The target is a bacterial DUF3168 domain-containing protein, and the sequence used may represent just one of its domains.

Target sequence: MTAPGDLQQALFLRLKSDASLSALLGGAGLLERATDNVAFPYVTSGQTSAFDWDTGAENNDDQLITLHVWSKAHGEAETRAIMDAIKARLAGAVLVIGPRGQTRLSLEFSEARYDEELLVHHGLLRFRALTQENA

The site was a face of β-strands and their adjoining loops, where aromatic and aliphatic side chains lay among many charged ones. The binder was a 78-residue miniprotein that met this face with its own strands and loops.

Starting binder: SDKLLVIKFKSKKDGKEKILKIFSSGRDENGDPKFYDVIVKEDDKPTVIEEFKSKEEAKKYFEEVAEEDGVTPEEYKN

Structure prediction before any mutation:
């Protein structure tokens, strides 16, 4: 069984181990939740809910997780470089989460935009995670 | 993504500048939004974003946060 928090933790551990992404973020920019005192650029996750209506009695195994990239660099180049590194590390990846579970990630949606209210470039990446719990 | 609602205000609770924003993202096969997100930004703090699968839940959360900071519906309904 894969809880949403376990997926998020595994995903961030995989991102932390990537040298290209670490170089782009300057070492401290991967945040599972927003916290004080973070410097740009940084990546946070959106909330993942394993339980929504269609998935009622379903077991579980079909989740969405969203990552948000935040950058104040001029232009979209920094945001897109970070998004590309995330895609390269996660799209098509198979993660082992908990005993005997394997989760396959696929990219469902991504978009980069300048947010005129926040004065920041915002990249959004949404991944679908399908988990098979039997080995 | 589509911007649906944004307010920028000074919180009556703590005097801090805040931005509250709803937007939608993703489209299904019919062209309808798949997700609605609420952004809460406070001064120097990192942007907080919560995701919802319905516009109604996102608006409810937006309104709860606004009310906690002393903002009334008249202040954001134009």
């Amino acid at each position: 069984m894969t809880a949403p928090g376990d997926l998020q933790q595994a995903l961030f551990l995989r991102l932390k181990s990537d040298a290209s992404l670490s170089a782009l973020l300057g070492g401290a920019g991967l945040l599972e939740r927003a916290t004080d005192n973070v410097a740009f650029p940084y990546v946070t996750s959106g909330q993942t809910s394993a339980f929504d209506w269609d998935t009622g009695a379903e077991n579980n195994d079909d989740q969405l997780i969203t990552l948000h990239v935040w950058s104040k660099a001029h232009g979209e180049a920094e945001t897109r470089a970070i998004m590309d590194a995330i895609k390269a590390r996660l799209a098509g990846a198979v993660l082992v989460i908990g005993p005997r579970g394997q989760t396959r990630l696929s990219l469902e949606f991504s978009e980069a935009r300048y947010d005129e209210e926040l004065l920041v470039h915002h990249g959004l990446l949404r991944f679908r995670a399908l988990t098979q719990e039997n080995a | 993504s589509d911007k649906l609602l944004v307010i920028k205000f000074k919180s009556k609770k703590d005097g801090k500048e805040k931005i509250l924003k709803i937007f939608s993202s993703g489209r299904d096969e019919n062209g309808d939004p798949k997700f609605y997100d609420v952004i809460v930004k406070e001064d120097d703090k990192p942007t907080v974003i919560e995701e919802f699968k319905s516009k109604e839940e996102a608006k409810k959360y937006f309104e709860e946060v606004a009310e906690e900071d002393g903002v009334t519906p008249e202040e954001y309904k134009n």

All structures and outcomes described here were computed, and none was measured in an assay. Each candidate was made from the template, meaning the best design up to that point, and compared with it.

At the outset, the binder's second strand set Ile19, Lys21 and Phe23 against the target's Asp115, Glu117, Leu118 and Leu124. Binder loop residues Ser25 and Phe35 flanked the target's Arg126, while the binder's fourth strand brought Ile49 to the target's His68 and Glu51 to its Thr66 and Arg126.

Compared with the template, the binder carrying S25T showed no real change in predicted affinity. The binder's loop serine had hydrogen-bonded to the target's Arg126. Threonine kept that bond and, with its extra methyl group, also rested against the target's Phe109. The added contact apparently counted for little, and the starting design remained the template.

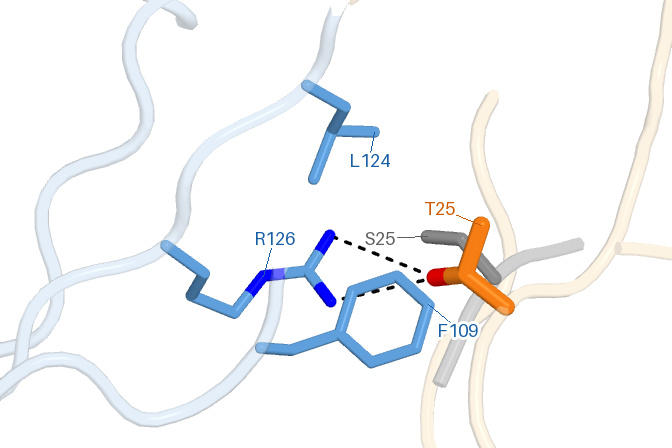
S25T beside the target's Phe109, Leu124 and Arg126, with the old side chain in gray, the new one in orange and target residues in blue. The close-ups each come from a single predicted structure, whose polar contacts are dashed; the text follows the consensus of the predictions, so the two can differ.

The G26D/F35R variant's predicted engagement with the target remained steady. Where the binder's Gly26 had only grazed the target's Phe109, aspartate lay against that ring and formed a salt bridge with Arg126, but also came near the like-charged Glu108. Arginine at binder position 35 kept phenylalanine's contact with Arg126 and gave up the one with Leu64. Gains and losses may have cancelled, and neither mutation was kept.

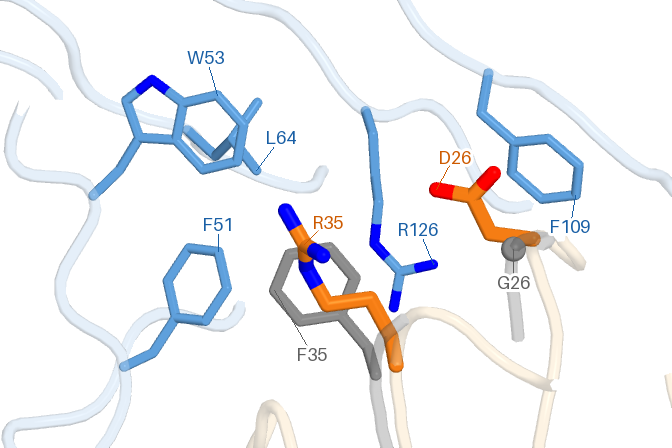
F35R and G26D with the target's Leu64, Phe109 and Arg126.

In the model, F35Y appeared to boost binding. Tyrosine in this binder loop preserved phenylalanine's packing against the target's Leu64 and Arg126, and added packing and a hydrogen bond with Glu108. A ring tipped with a hydroxyl plausibly suited a nonpolar patch bordered by charges. Elsewhere, the binder's Ile49 gained a backbone hydrogen bond with the target's Gln47, which may also have helped. This candidate became the template.

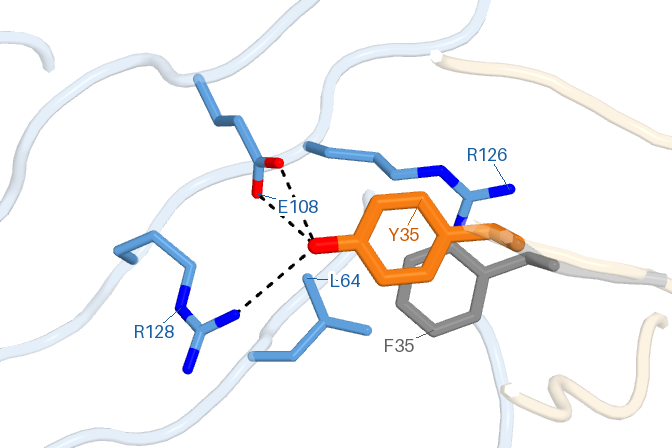
F35Y among the target's Leu64, Glu108, Arg126 and Arg128.

With G26Q/E50V engineered in, the binder was predicted to be a tighter partner. Glutamine replaced the loop glycine's glancing contact with packing on the target's Phe109 and hydrogen bonds to both Glu108 and Arg126. An amide can donate and accept hydrogen bonds, which suits neighbors of opposite charge. On the binder's fourth strand, Val50 only brushed the target's Gln47, whereas glutamate had lain against Gln47 and Ser49 and bonded to the latter's backbone. The contacts made Gln26 the likelier contributor, but the mutations were not separated, and both were carried forward.

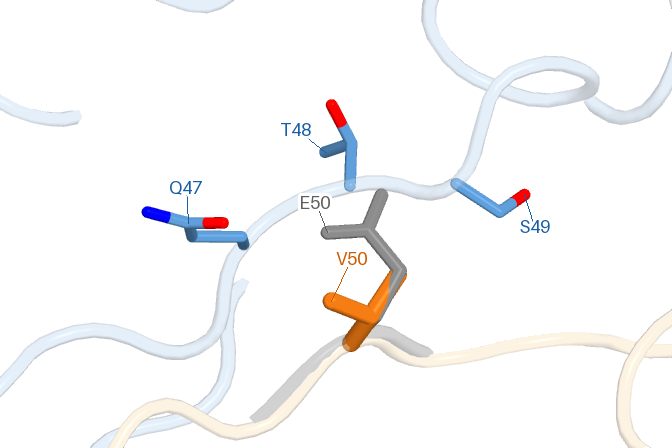
E50V beside the target's Gln47, Thr48 and Ser49.

Relative to the new template, the binder carrying S1W/D37S showed a large loss of predicted affinity. At the binder's N-terminus, tryptophan gave up serine's hydrogen bond to the target's Arg113 and spread across Glu111, Arg113, His122 and Leu124. On the binder's third strand, Asp37 had formed a salt bridge with the target's Arg126, and serine made no lasting contact. Either the missing bridge or the bulky ring could have been responsible. The extra packing did not rescue the pair, which was dropped.

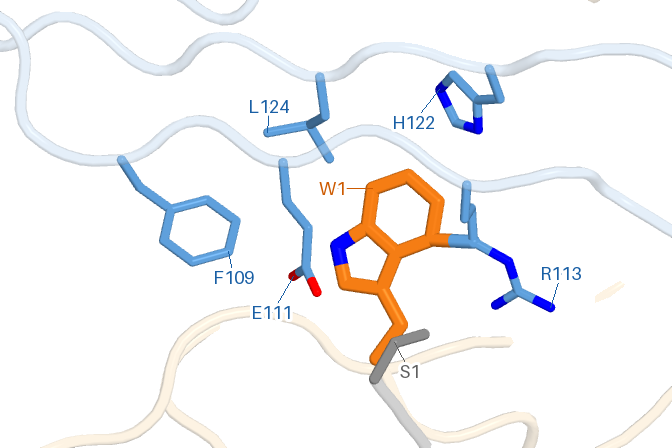
S1W against the target's Glu111, Arg113, His122 and Leu124.

The K53R variant's modelled engagement held steady. In this template, the binder's loop residue Lys53 had no persistent contact with the target, and arginine added only a hydrogen bond involving backbone with the target's Asp52. Exchanging one long, flexible cation for another at the rim seemed to matter little, and lysine stayed.

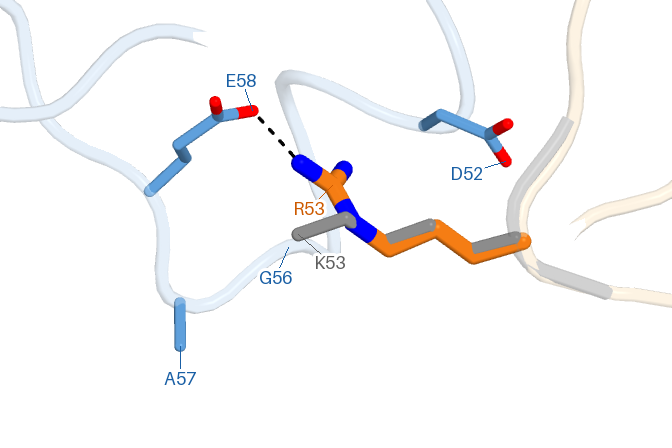
K53R near the target's Asp52 and Glu58.

By the calculation, E57K appeared neutral. Glutamate on the binder's helix had made no lasting contact, whereas lysine formed a salt bridge with the target's Asp52 and a hydrogen bond to the backbone of its Phe51. Meanwhile, the binder's Glu51 lost its salt bridge to the target's Arg126. That loss may have offset the gain, or a bridge at the periphery may simply have been worth little. The template was unchanged.

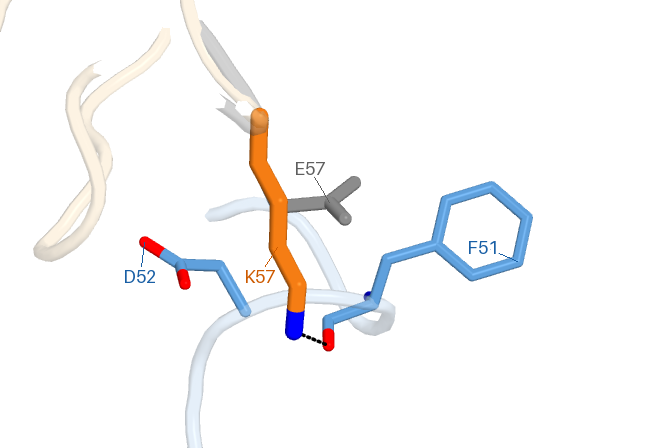
E57K beside the target's Phe51 and Asp52.

Introducing S1T/Y35I was predicted to make the binder a looser partner. Threonine at the binder's N-terminus kept the hydrogen bond to the target's Arg113 but not the packing. The binder's Tyr35, which in this template lay against the target's Leu64 and Arg126 and bonded to Arg128, gave way to an isoleucine touching Trp53 and Arg126. The binder's Phe23 also lost contact with the target's Leu124. A short, branched side chain probably could not replace tyrosine's reach and hydroxyl, though S1T may have shared the blame. The pair was set aside.

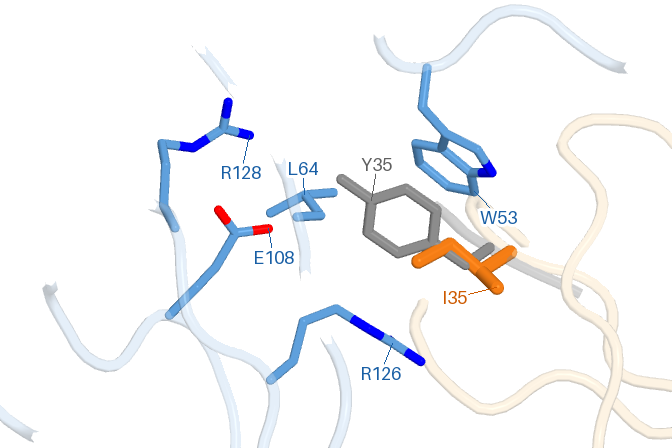
Y35I among the target's Trp53, Leu64, Arg126 and Arg128.

Against the template, the binder carrying K8N/K45N showed essentially unchanged predicted affinity. Lys8, on the binder's first strand, had leaned on the target's Glu117, and the shorter asparagine lost that contact. Binder loop position 45 went from no stable contact to a faint one with the target's Asp36. Neither lysine seemed important to the interface, and neither mutation was adopted.

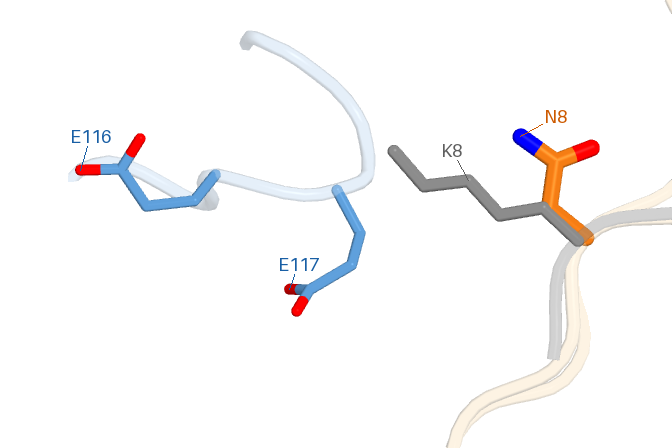
K8N near the target's Glu116 and Glu117.

The K21R/F52S variant's computed engagement stayed level. Lys21, on the binder's second strand, had formed salt bridges with the target's Asp115 and Glu117. Arginine kept the Asp115 bridge and lay along Glu117 and Leu118, while the binder's Lys8 took up a bridge to Glu117. Serine at binder position 52 retained only a trace of phenylalanine's contact with the target's Ser49. The acidic patch still had cationic partners, which may explain the tolerance, and the template stood.

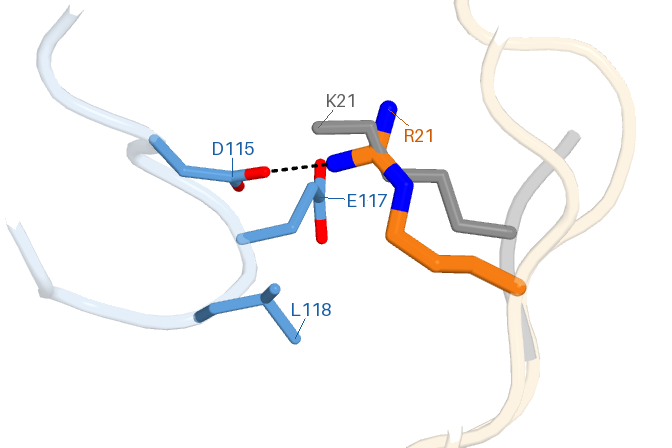
K21R with the target's Asp115, Glu117 and Leu118.

In the prediction, K8H/E57M appeared to have no effect on binding. Histidine at binder position 8 lost lysine's contact with the target's Glu117, as asparagine had. Methionine on the binder's helix settled against the target's Phe51 and Asp52, where glutamate had made no lasting contact. Nonpolar packing at this edge seemed no more useful than the earlier salt bridge, and neither mutation was retained.

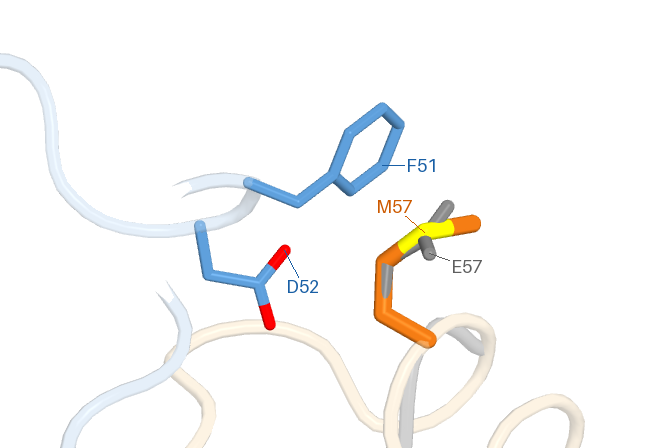
E57M beside the target's Phe51 and Asp52.

With E57A/E75L built in, the binder was expected to be an unchanged partner. Alanine on the binder's helix picked up contact with the target's Asp52, while binder position 75, near the C-terminus, stayed off the target as either glutamate or leucine. Position 57 had now accepted cationic, long nonpolar and small side chains, suggesting that it contributed little. The template was kept.

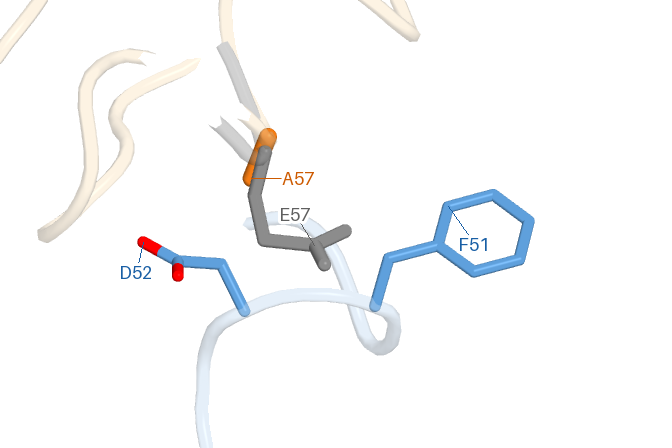
E57A near the target's Phe51 and Asp52.

Compared with the template, the binder carrying F23Y/I49V showed a gain in predicted affinity. On the binder's second strand, Phe23 had packed against the target's Leu124. Tyrosine instead lay against Arg113 and hydrogen-bonded to both Glu111 and Arg113, and the binder's Ser1 lost its own bond to Arg113. Valine at binder position 49 preserved isoleucine's backbone pairing with the target's Gln47 and its packing on His68 and Trp70. The new hydroxyl, serving an acid and a base together, was the more evident explanation, although neither mutation was tested alone. Both entered the template.

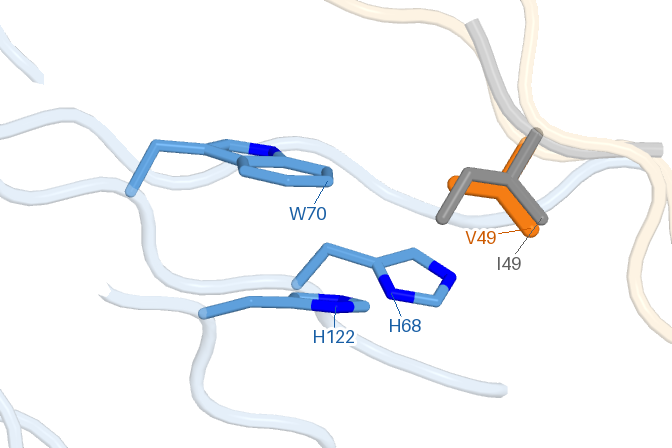
I49V against the target's His68, Trp70 and His122.

The T47I variant's predicted engagement remained about the same. Isoleucine in this binder loop kept threonine's backbone-mediated hydrogen bond with the target's Tyr42 and its packing on Trp70, and also reached Leu118. Among the shifts elsewhere, the binder's Glu51 lost its hydrogen bond to the target's His68. The threonine hydroxyl seemed dispensable, but more nonpolar surface brought no net benefit, so Thr47 stayed.

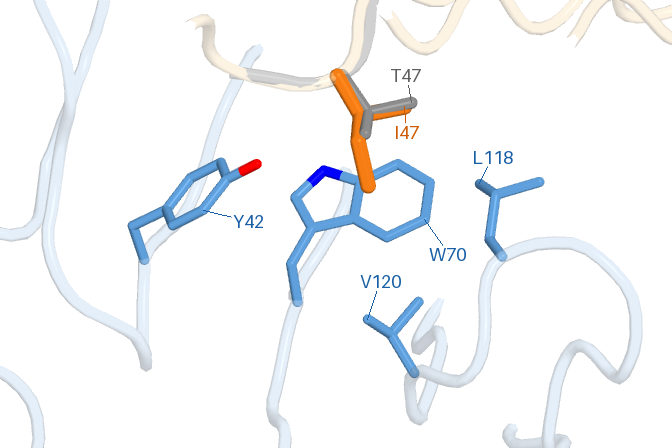
T47I among the target's Tyr42, Trp70 and Leu118.

In the model, E51R/E57Q appeared to compromise binding severely. Glu51, on the binder's fourth strand, had hydrogen-bonded to the target's Thr66 and His68 and formed a salt bridge with Arg126. Arginine lost these interactions and turned toward the target's Thr48, Leu64 and Glu58, although backbone pairing with Gln47 survived and extended to Ser49. Gln57 on the binder's helix touched the target's Phe51, and the binder's Ser25 and Tyr35 lost their bonds to the target's Glu111 and Arg128, respectively. Given the earlier tolerance at position 57, the bulky arginine was the likelier cause, perhaps through disturbing its surroundings. The pair was discarded.

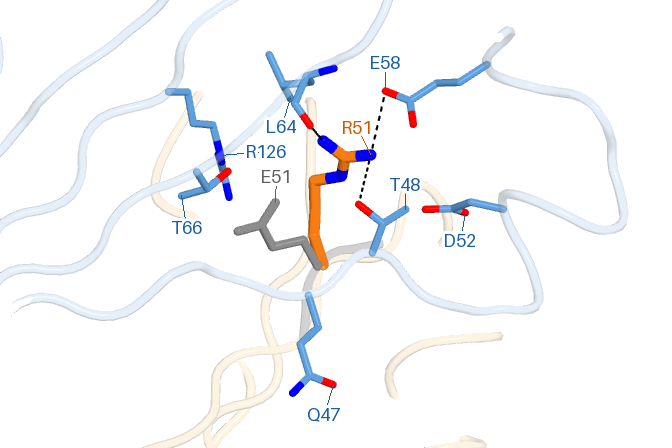
E51R with the target's Thr48, Glu58, Leu64, Thr66 and Arg126.

Adding Q26E/Y35Q was predicted to leave the target with a looser partner. Glutamate at binder position 26 kept the contact with the target's Phe109 and formed a salt bridge with Arg126, but faced Glu108 with a like charge where glutamine had hydrogen-bonded. Gln35 only skimmed the target's Leu64, Thr66 and Arg126, without tyrosine's bonds to Glu108 and Arg128. The binder's Glu51 also lost its bridge to Arg126. Since an acid at position 26 had been tolerated in another pairing, losing the tyrosine may have mattered more. Neither mutation was carried forward.

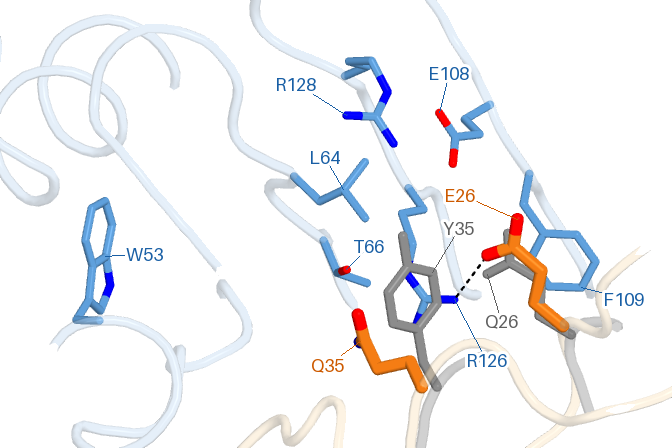
Y35Q and Q26E with the target's Leu64, Glu108, Phe109, Arg126 and Arg128.

Relative to the template, the binder carrying S25T/T47I showed no appreciable change in predicted affinity. The binder's Thr25 rested on the target's Glu111 in place of serine's hydrogen bond. Ile47 this time left the target's Tyr42 and Trp70 for Arg33 and Ala34, pairing its backbone with Ala34. The two placements of the same isoleucine suggested that this binder loop was loosely positioned. As when tried singly, the mutations were not adopted.

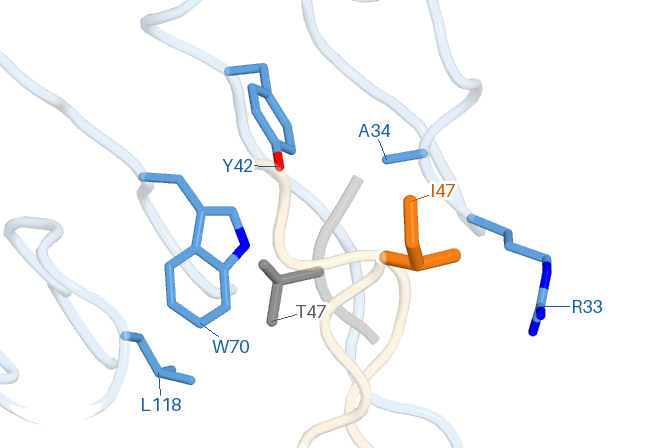
T47I with the target's Arg33, Ala34, Tyr42 and Trp70.

The I19V/E51K variant's computed engagement remained steady. Valine on the binder's second strand kept isoleucine's contact with the target's Leu118 but not with Glu117. Like arginine before it, the binder's Lys51 abandoned the target's Thr66, His68 and Arg126 and paired its backbone with Gln47 and Ser49. It formed salt bridges with the target's Asp52 and Glu58. Positive charge at this position therefore could not by itself explain the earlier large loss. The bridge to Asp52, which arginine lacked, may have compensated, but the contacts did not settle the difference. The template was retained.

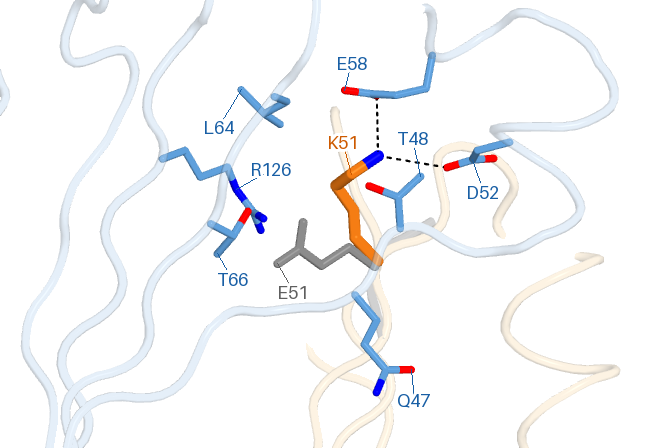
E51K with the target's Thr48, Asp52, Glu58, Leu64 and Arg126.

By the calculation, E51Q appeared neutral. The binder's glutamine preserved the backbone pairing with the target's Gln47 and the hydrogen bond to Thr66, lost the bond to His68, and replaced the Arg126 salt bridge with a hydrogen bond. A negative charge was evidently not required here, and Glu51 stayed in the template.

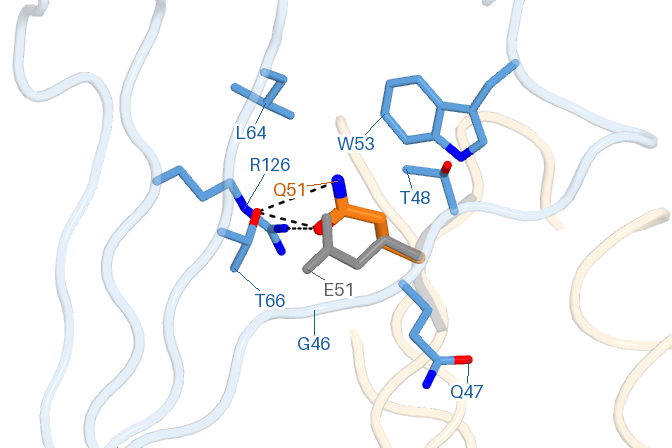
E51Q with the target's Gln47, Thr48, Thr66 and Arg126.

The best design overall carried F23Y/G26Q/F35Y/I49V/E50V. It was predicted to bind far better than the starting design, and its interface was modelled with confidence.

Final binder: SDKLLVIKFKSKKDGKEKILKIYSSQRDENGDPKYYDVIVKEDDKPTVVVEFKSKEEAKKYFEEVAEEDGVTPEEYKN

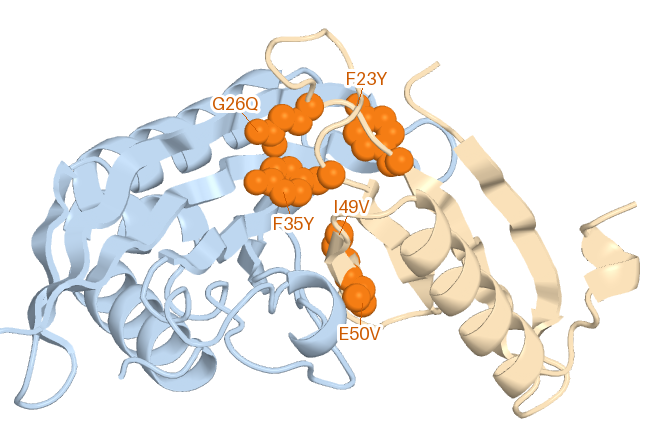
The final complex, with the target in pale blue, the binder in pale orange and the side chains that differ from the start as orange spheres.

The predictions favored side chains that could both pack and hydrogen-bond among this target's mixed charges. Tyrosine at binder position 35, covering the target's Leu64 and Arg126 with its hydroxyl near Glu108 and Arg128, was the only improvement isolated by a single mutation. The binder's Gln26, between the target's Glu108 and Arg126, and Tyr23, between Glu111 and Arg113, followed the same logic, though each arrived with a second mutation.

Around these, the favored design had backbone pairing from binder positions 49 and 51 to the target's Gln47, a branched nonpolar residue at 49 against His68 and Trp70, and a cation at 21 facing Asp115 and Glu117. Binder position 51 accepted glutamate, glutamine or, alongside I19V, lysine. Added contacts at binder positions 25, 47, 53 and 57 brought no predicted gain.

The predictions argued against replacing the binder's Tyr35 with isoleucine or glutamine, and most strongly against S1W/D37S and E51R/E57Q. Every such loss came from paired mutations, so the cautious reading was to keep Tyr35, leave Asp37 facing the target's Arg126, keep the binder's first residue small, and avoid arginine at position 51.